# Fitting a minibinder to an RNA polymerase beta-subunit

This site poses a problem of mixed chemistry. Its helices display methionine, leucine and phenylalanine, which favor burial, among aspartates and glutamates, which favor water or a polar partner. A binder has to accommodate both. The target is the RNA polymerase beta-subunit from Treponema primitia, possibly just one domain of it. None of these binders has been made or assayed, so every structure and outcome is computed.

Target sequence: MNDSVYKSHGYEGRDEYLENLADDYGVDSMIINAIAEMLGPDEDFDGLLSDLEDFEYFGLLDDFRKKGEAVNGN

Starting binder, 88 residues: SPPPRVIYRRPSGEIVEGNYPGEPVPMVAFEIKNFRVEADFEGGLRTIRLYRYDEEKDEYVLLAEETVSSGREAREYLASWLRKYARQ

Computed backbone of the complex, before any changes:
């Protein structure tokens, strides 16, 4: 996938987008990257988000939280 | 907590291994709680596997496996499996 879709969402490219997702969830980016690679870039703004919502709902991301990442965020 | 166990392939072809053992590995693998998810890619197809750790056998036991042609299908199967197997 070219960078134009990420730039239209305000990101320099895929790496920045995925890092932003990791920051939003307060988790190590490696799990975000792994899920993203499993689904492929076509799902970055669709299926990836749905999977992360499901993982969060089932408490599956708890082991990937960065130390001290119980930060107040939206 | 222990470091996450994750393996995936970058678009460059580089395989990234977090704390995953250095065995012959699938192109993507990650362990989450008592689950393990794997993905392998061959010939435009994607095989997704879900395992659960069986404490009595001290091993991961395959719960489900599907070969699909798109990331959308992979997501749909994984979502279905999580609802089935991750229920409290």
């Amino acid at each position: 996938m070219n960078d134009s879709v990420y730039k239209s969402h305000g990101y320099e490219g895929r790496d920045e987008y995925l890092e932003n997702l990791a920051d939003d969830y307060g988790v190590d980016s490696m799990i975000i990257n792994a899920i993203a690679e499993m689904l492929g870039p076509d799902e970055d703004f669709d299926g990836l988000l749905s999977d992360l919502e499901d993982f969060e709902y089932f408490g599956l991301l708890d082991d990937f939280r960065k130390k001290g990442e119980a930060v107040n965020g939206n | 907590s222990p470091p996450p166990r994750v393996i995936y392939r970058r678009p460059s072809g580089e395989i990234v291994e977090g704390n995953y053992p250095g065995e012959p590995v699938p192109m993507v693998a990650f362990e989450i709680k008592n689950f393990r998810v794997e993905a392998d890619f061959e010939g435009g197809l994607r095989t997704i596997r879900l395992y659960r750790y069986d404490e009595e056998k001290d091993e991961y036991v395959l719960l489900a496996e599907e070969t699909v042609s798109s990331g959308r299908e992979a997501r749909e199967y994984l979502a279905s499996w999580l609802r089935k197997y991750a229920r409290q």

Each variant carries one substitution in the binder and is compared with the incumbent, the best design so far.

## Glutamate 31 to arginine

Q: Binder Glu31, on strand 3, only grazes target Phe64. How does arginine affect predicted binding?

A: Unfavorably: predicted binding suffers. Arg31 also grazes Phe64, while binder Leu82 loses target Phe58. The contacts leave the cause unclear, but added positive charge does not automatically suit an acidic target.

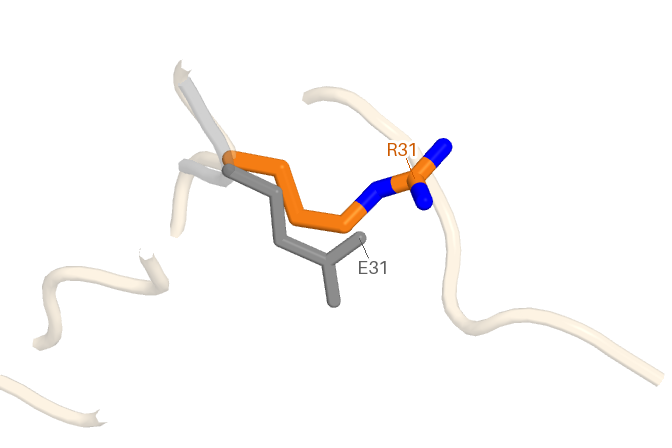
Glutamate 31 to arginine, with the old side chain gray and the new one orange; target residues, blue in other close-ups, are too distant to draw. In every panel, a dashed line is a polar contact in that particular model; only those that persist from model to model count as bonds in the text.

## Glutamate 17 to methionine

Q: Binder Glu17, on strand 2, brushes target Met30. Is the methionine variant a worse binder than the incumbent?

A: No, it is predicted to bind about the same. Met17 finds no lasting partner, though binder Pro4 gains target Asp63. The position is probably too peripheral to matter.

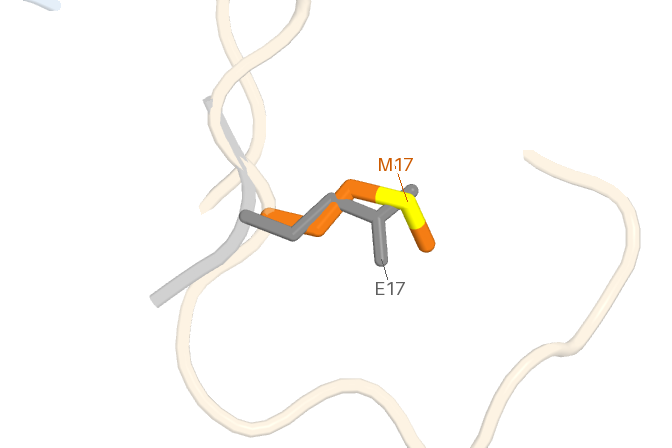
Glutamate 17 to methionine, with no target residue near enough to show.

## Lysine 33 to isoleucine

Q: Binder Lys33, in a loop, lies against target Leu60 and forms salt bridges with Asp62 and Asp63. Does isoleucine at least equal the incumbent?

A: Yes, it matches it in predicted binding. Ile33 only skims target Gly59, Leu60 and Asp63. The lost bridges may be worth little, as is common for ion pairs exposed to water.

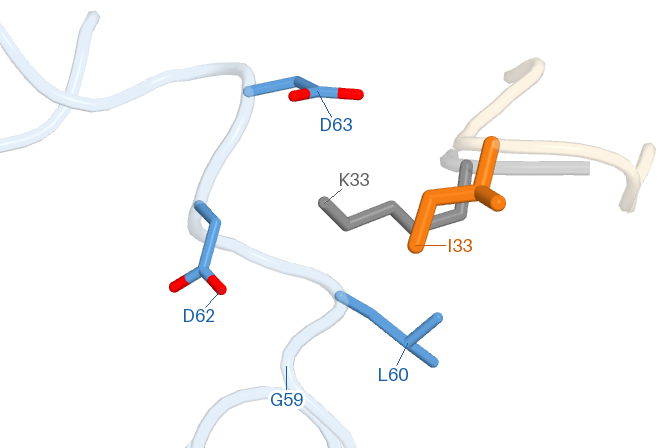
Lysine 33 to isoleucine, beside target Gly59, Leu60, Asp62 and Asp63.

## Arginine 75 to leucine

Q: Arg75, on the binder's helix, rests against target Leu39, Gly47, Ser50 and Asp51. What does leucine do to binding?

A: Predicted binding is essentially unaltered. Leu75 keeps only Gly47 and Asp51, suggesting that neither arginine's charge nor its full reach is needed.

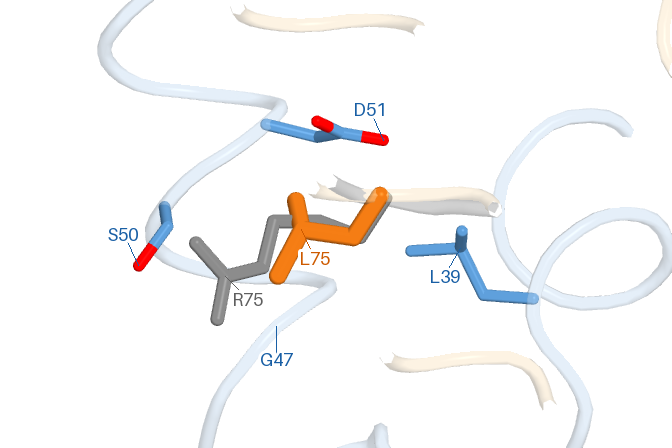
Arginine 75 to leucine, with target Leu39, Gly47, Ser50 and Asp51.

## Isoleucine 32 to tyrosine

Q: Binder Ile32, on strand 3, nestles against target Phe55, Leu60 and Phe64. Does tyrosine make a worse binder?

A: Yes, it is predicted to bind worse. Tyr32 retains Phe55 and Leu60 but loses Phe64. A large ring with a polar hydroxyl may fit poorly in this hydrophobic cluster.

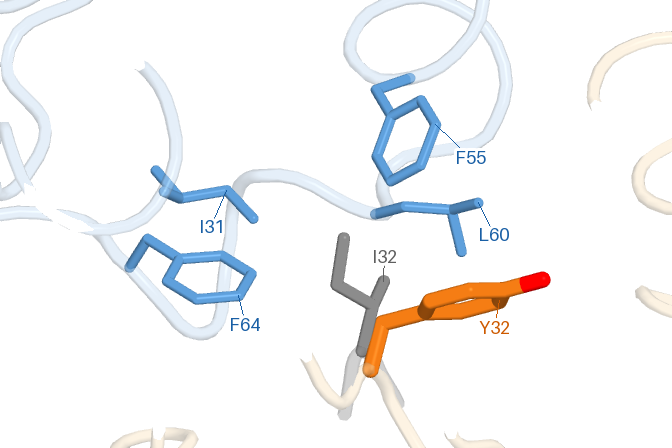
Isoleucine 32 to tyrosine, among target Ile31, Phe55, Leu60 and Phe64.

## Arginine 72 to phenylalanine

Q: Arg72, on the binder's helix, makes glancing contact with target Glu43. Can phenylalanine meet the incumbent's standard?

A: Yes, the prediction puts them about level. Phe72 touches Glu43 just as lightly, so there is apparently little to lose or gain.

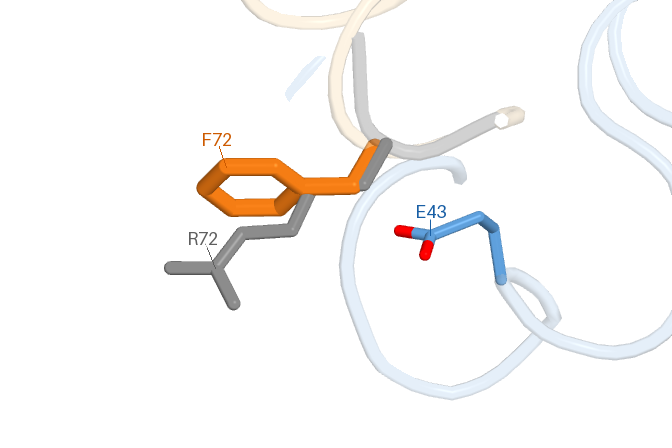
Arginine 72 to phenylalanine, near target Glu43.

## Phenylalanine 35 to alanine

Q: Binder Phe35, on strand 4, leans on target Leu60. What is the effect of alanine?

A: Neutral: modelled binding hardly changes. Ala35 has no stable target contact. Binder Phe30 and Ile32 lose target Phe55, and binder Ile48 loses target Met38, but binder Val37 and Arg83 gain target Met38 and Phe58, respectively. These shifts may offset one another.

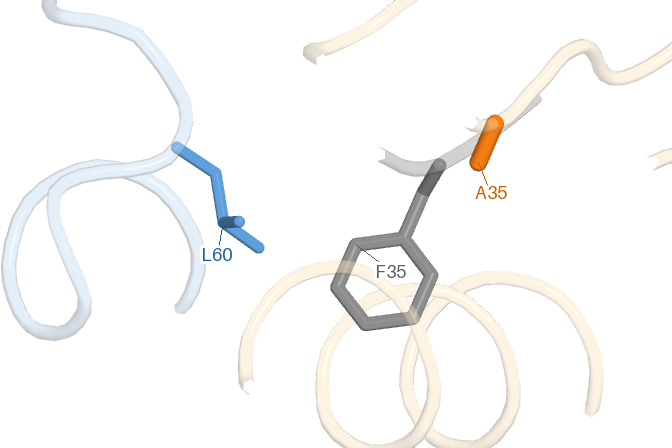
Phenylalanine 35 to alanine, beside target Leu60.

## Arginine 75 to phenylalanine

Q: Binder Arg75 again starts against target Leu39, Gly47, Ser50 and Asp51. Is an aromatic ring worse here?

A: No, expected binding is about the same. Phe75 keeps all of these partners. Together with the leucine result, this suggests that the patch accepts sizeable side chains of quite different chemistry.

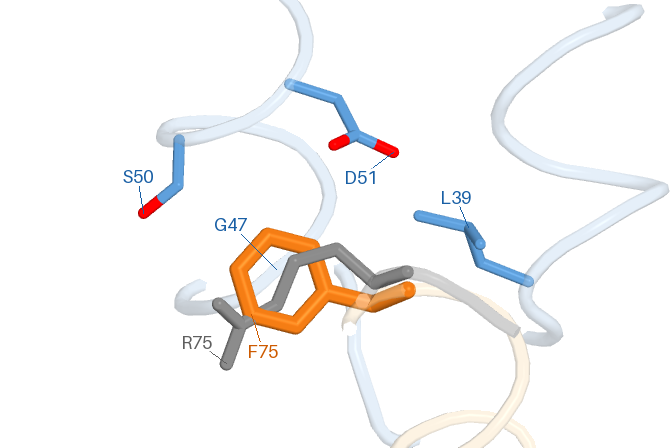
Arginine 75 to phenylalanine, with target Leu39, Gly47, Ser50 and Asp51.

## Alanine 79 to lysine

Q: Ala79, on the binder's helix, just reaches target Asp54. Is the lysine variant at least as good as the incumbent?

A: No, its predicted binding falls short. Lys79 still only grazes Asp54 and forms no salt bridge. A long, charged side chain may be awkward here, though the contacts do not establish why.

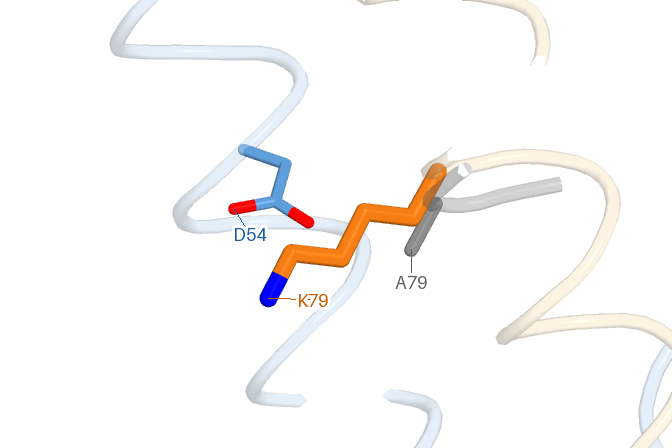
Alanine 79 to lysine, near target Asp54.

## Lysine 33 to arginine

Q: Binder Lys33 touches target Leu60 and pairs with Asp62 and Asp63. How does arginine change binding?

A: It leaves predicted binding much as it was. Arg33 keeps Leu60 and hydrogen-bonds to the backbone of target Phe58, giving up the salt bridges. Again, those bridges look dispensable.

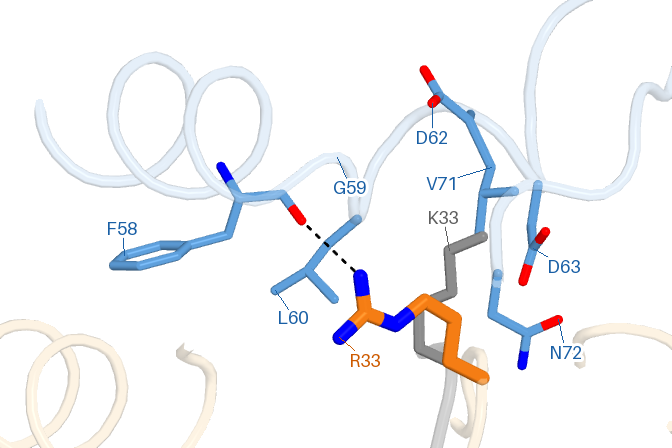
Lysine 33 to arginine, with target Phe58, Gly59, Leu60, Asp62, Asp63, Val71 and Asn72.

## Tyrosine 8 to tryptophan

Q: Binder Tyr8, on strand 1, sits against target Asn33 and Ala34. Does tryptophan weaken the binder?

A: No, computed binding is comparable. Trp8 holds no consistent target contact despite its larger ring, which implies that tyrosine's packing contributes little.

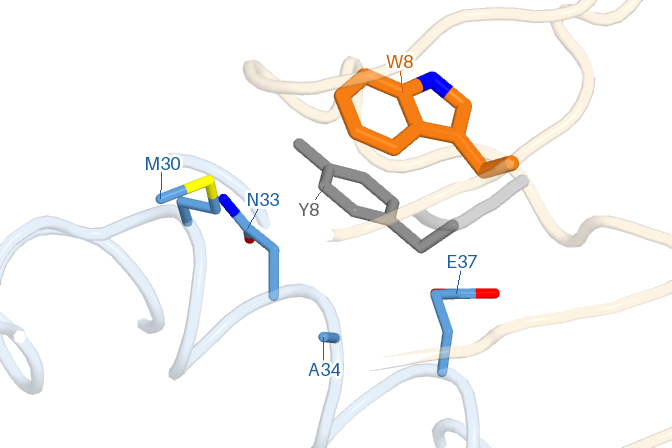
Tyrosine 8 to tryptophan, near target Met30, Asn33, Ala34 and Glu37.

## Valine 28 to asparagine

Q: Binder Val28, on strand 3, fits against target Ala34, Glu37 and Met38. Does asparagine keep pace with the incumbent?

A: No, it falls behind in predicted binding. Asn28 loses Ala34 and only brushes Glu37 and Met38. A polar amide probably suits this spot less than valine, which offers nonpolar surface and favors strands.

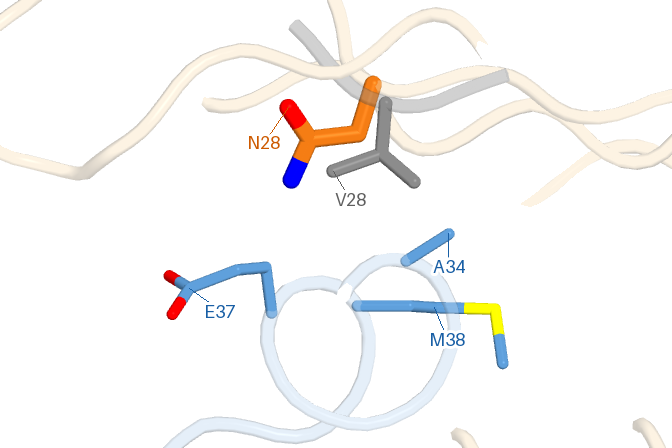
Valine 28 to asparagine, facing target Ala34, Glu37 and Met38.

## Alanine 39 to valine

Q: Binder Ala39, on strand 4, touches target Met38. What effect does valine have?

A: A favorable one: predicted binding improves, and this variant becomes the incumbent. Val39 still meets Met38, and its extra methyl groups plausibly fill the space better. Binder Pro4, Val6 and Tyr20 gain target Asp63, Ala34 and Glu37, respectively, while binder Phe30, Lys33 and Ile48 lose target Ile35, Leu60 and Met38.

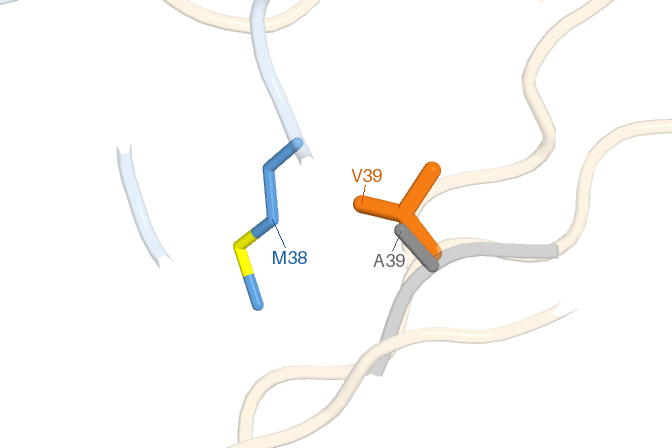
Alanine 39 to valine, against target Met38.

## Isoleucine 32 to alanine

Q: With Val39 carried forward, binder Ile32 still contacts target Phe55, Leu60 and Phe64. Is the alanine variant worse than this incumbent?

A: No, it is predicted to bind better and takes over as the incumbent. Ala32 keeps only Phe64, while neighboring binder Lys33 gains packing against target Gly59, Leu60 and Asp62. Given the tyrosine result, the position may be cramped, with a small residue letting the adjoining loop settle closer.

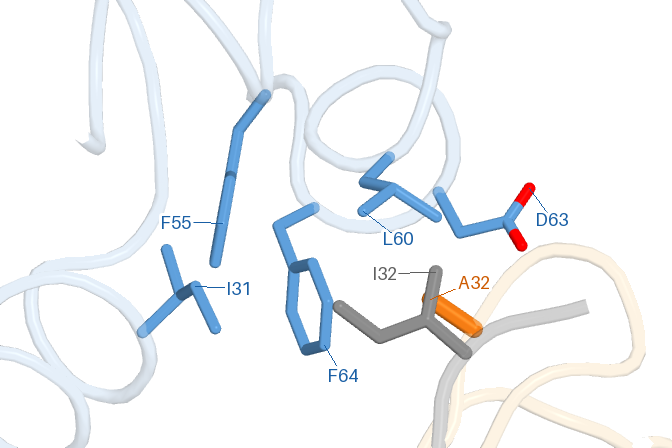
Isoleucine 32 to alanine, among target Ile31, Phe55, Leu60, Asp63 and Phe64.

## Lysine 33 to glycine

Q: In the incumbent, now carrying Val39 and Ala32, binder Lys33 lies along target Gly59 and Leu60 and forms a salt bridge with Asp62. Does glycine clear the bar this sets?

A: Yes, it matches the incumbent's predicted binding. Gly33 merely skims target Leu60 and Asp63, and binder Tyr8 loses target Glu37. The loop apparently needs no side chain here.

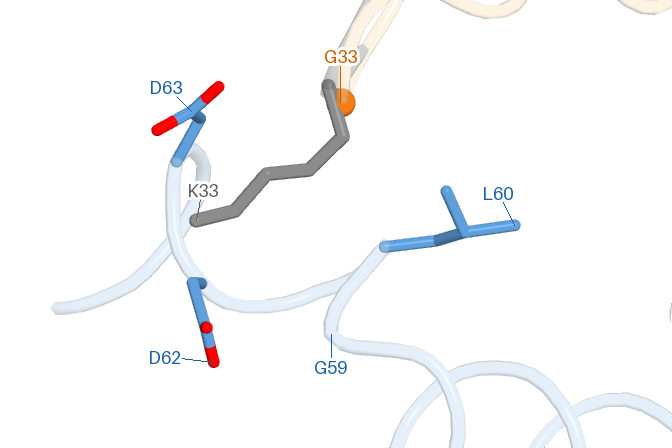
Lysine 33 to glycine, beside target Gly59, Leu60, Asp62 and Asp63.

## Lysine 33 to aspartate

Q: Binder Lys33 touches target Gly59 and Leu60 and pairs with Asp62. What does reversing its charge do?

A: Predicted binding is about unchanged. Asp33 loses those contacts, and its backbone hydrogen-bonds to target Asp63. With such varied residues tolerated, charge seems unimportant at this position.

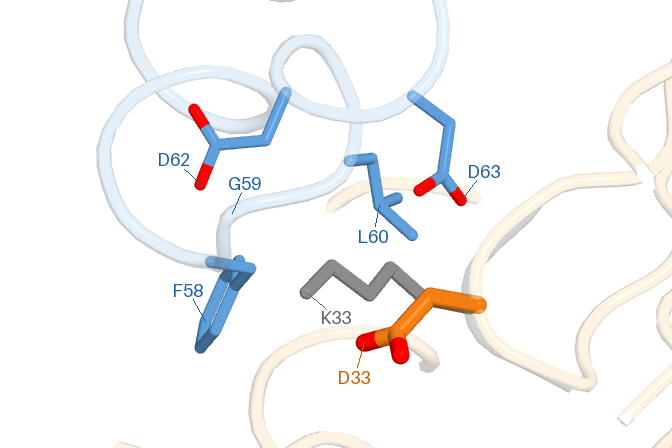
Lysine 33 to aspartate, with target Phe58, Gly59, Leu60, Asp62 and Asp63.

## Phenylalanine 30 to leucine

Q: Binder Phe30, on strand 3, presses against target Ile31, Met38 and Phe55. Is leucine a step down?

A: No, it is expected to bind similarly. Leu30 loses Ile31 but keeps Met38 and Phe55, and binder Ala32 gains target Leu60. Hydrophobic bulk seems sufficient without an aromatic ring.

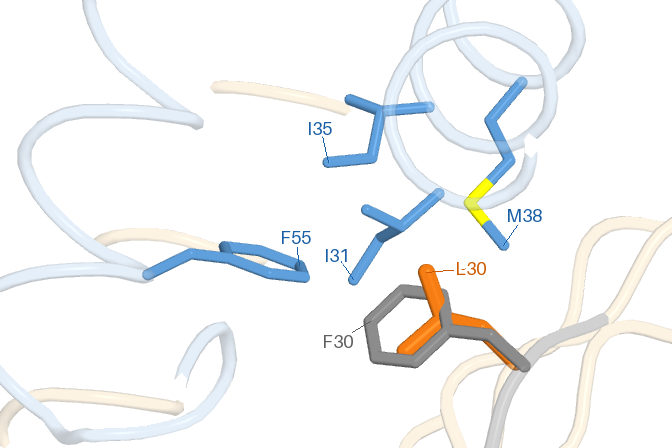
Phenylalanine 30 to leucine, among target Ile31, Ile35, Met38 and Phe55.

## Glycine 71 to phenylalanine

Q: Gly71, on the binder's helix, lightly touches target Leu39 and Glu43. Does phenylalanine measure up to the incumbent?

A: No, it falls short in the prediction. Phe71 packs against target Met38, Leu39 and Glu43, and binder Phe30 gains target Leu60. However, binder Arg46 loses its hydrogen bonds to the backbone of target Met38 and Leu39, and binder Arg72 loses its salt bridge to Glu43. The ring probably crowds out these polar interactions.

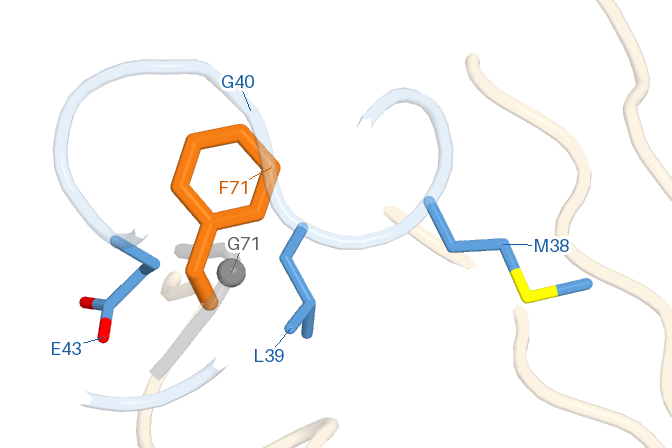
Glycine 71 to phenylalanine, against target Met38, Leu39, Gly40 and Glu43.

## The resulting design

The best design overall combines alanine 39 to valine with isoleucine 32 to alanine. It is predicted to bind far better than the starting design, with a confidently modelled interface.

Final binder: SPPPRVIYRRPSGEIVEGNYPGEPVPMVAFEAKNFRVEVDFEGGLRTIRLYRYDEEKDEYVLLAEETVSSGREAREYLASWLRKYARQ

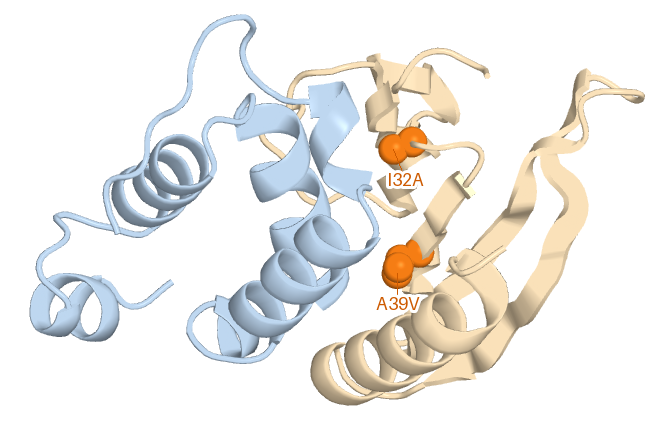
The whole final complex, with the target pale blue, the binder pale orange and the side chains that differ from the start as orange spheres.

## What this target wants

The predictions favor well-fitted hydrophobic packing around target Met38, supplied by binder Val28, Phe30, Val37, Val39 and Phe41. Valine is preferred to asparagine at position 28 and to alanine at 39, while position 30 accepts phenylalanine or leucine.

The other hydrophobic patch comprises target Phe55, Phe58, Leu60 and Phe64. Binder Pro4, Val6, Leu78, Leu82 and Ala86 help cover it, although no variant tests them. Binder position 32 also faces this patch and does best with a small side chain, alanine.

Among polar contacts, the hydrogen bonds from binder Arg46 to the target backbone at Met38 and Leu39 look worth preserving, on indirect evidence. Binder positions 33 and 75 tolerate varied chemistry despite their acidic neighbors on the target.

The predictions disfavor bulky aromatics at binder positions 32 and 71, arginine at 31 and lysine at 79. On this acidic surface, they reward the fit of nonpolar side chains more than added positive charge.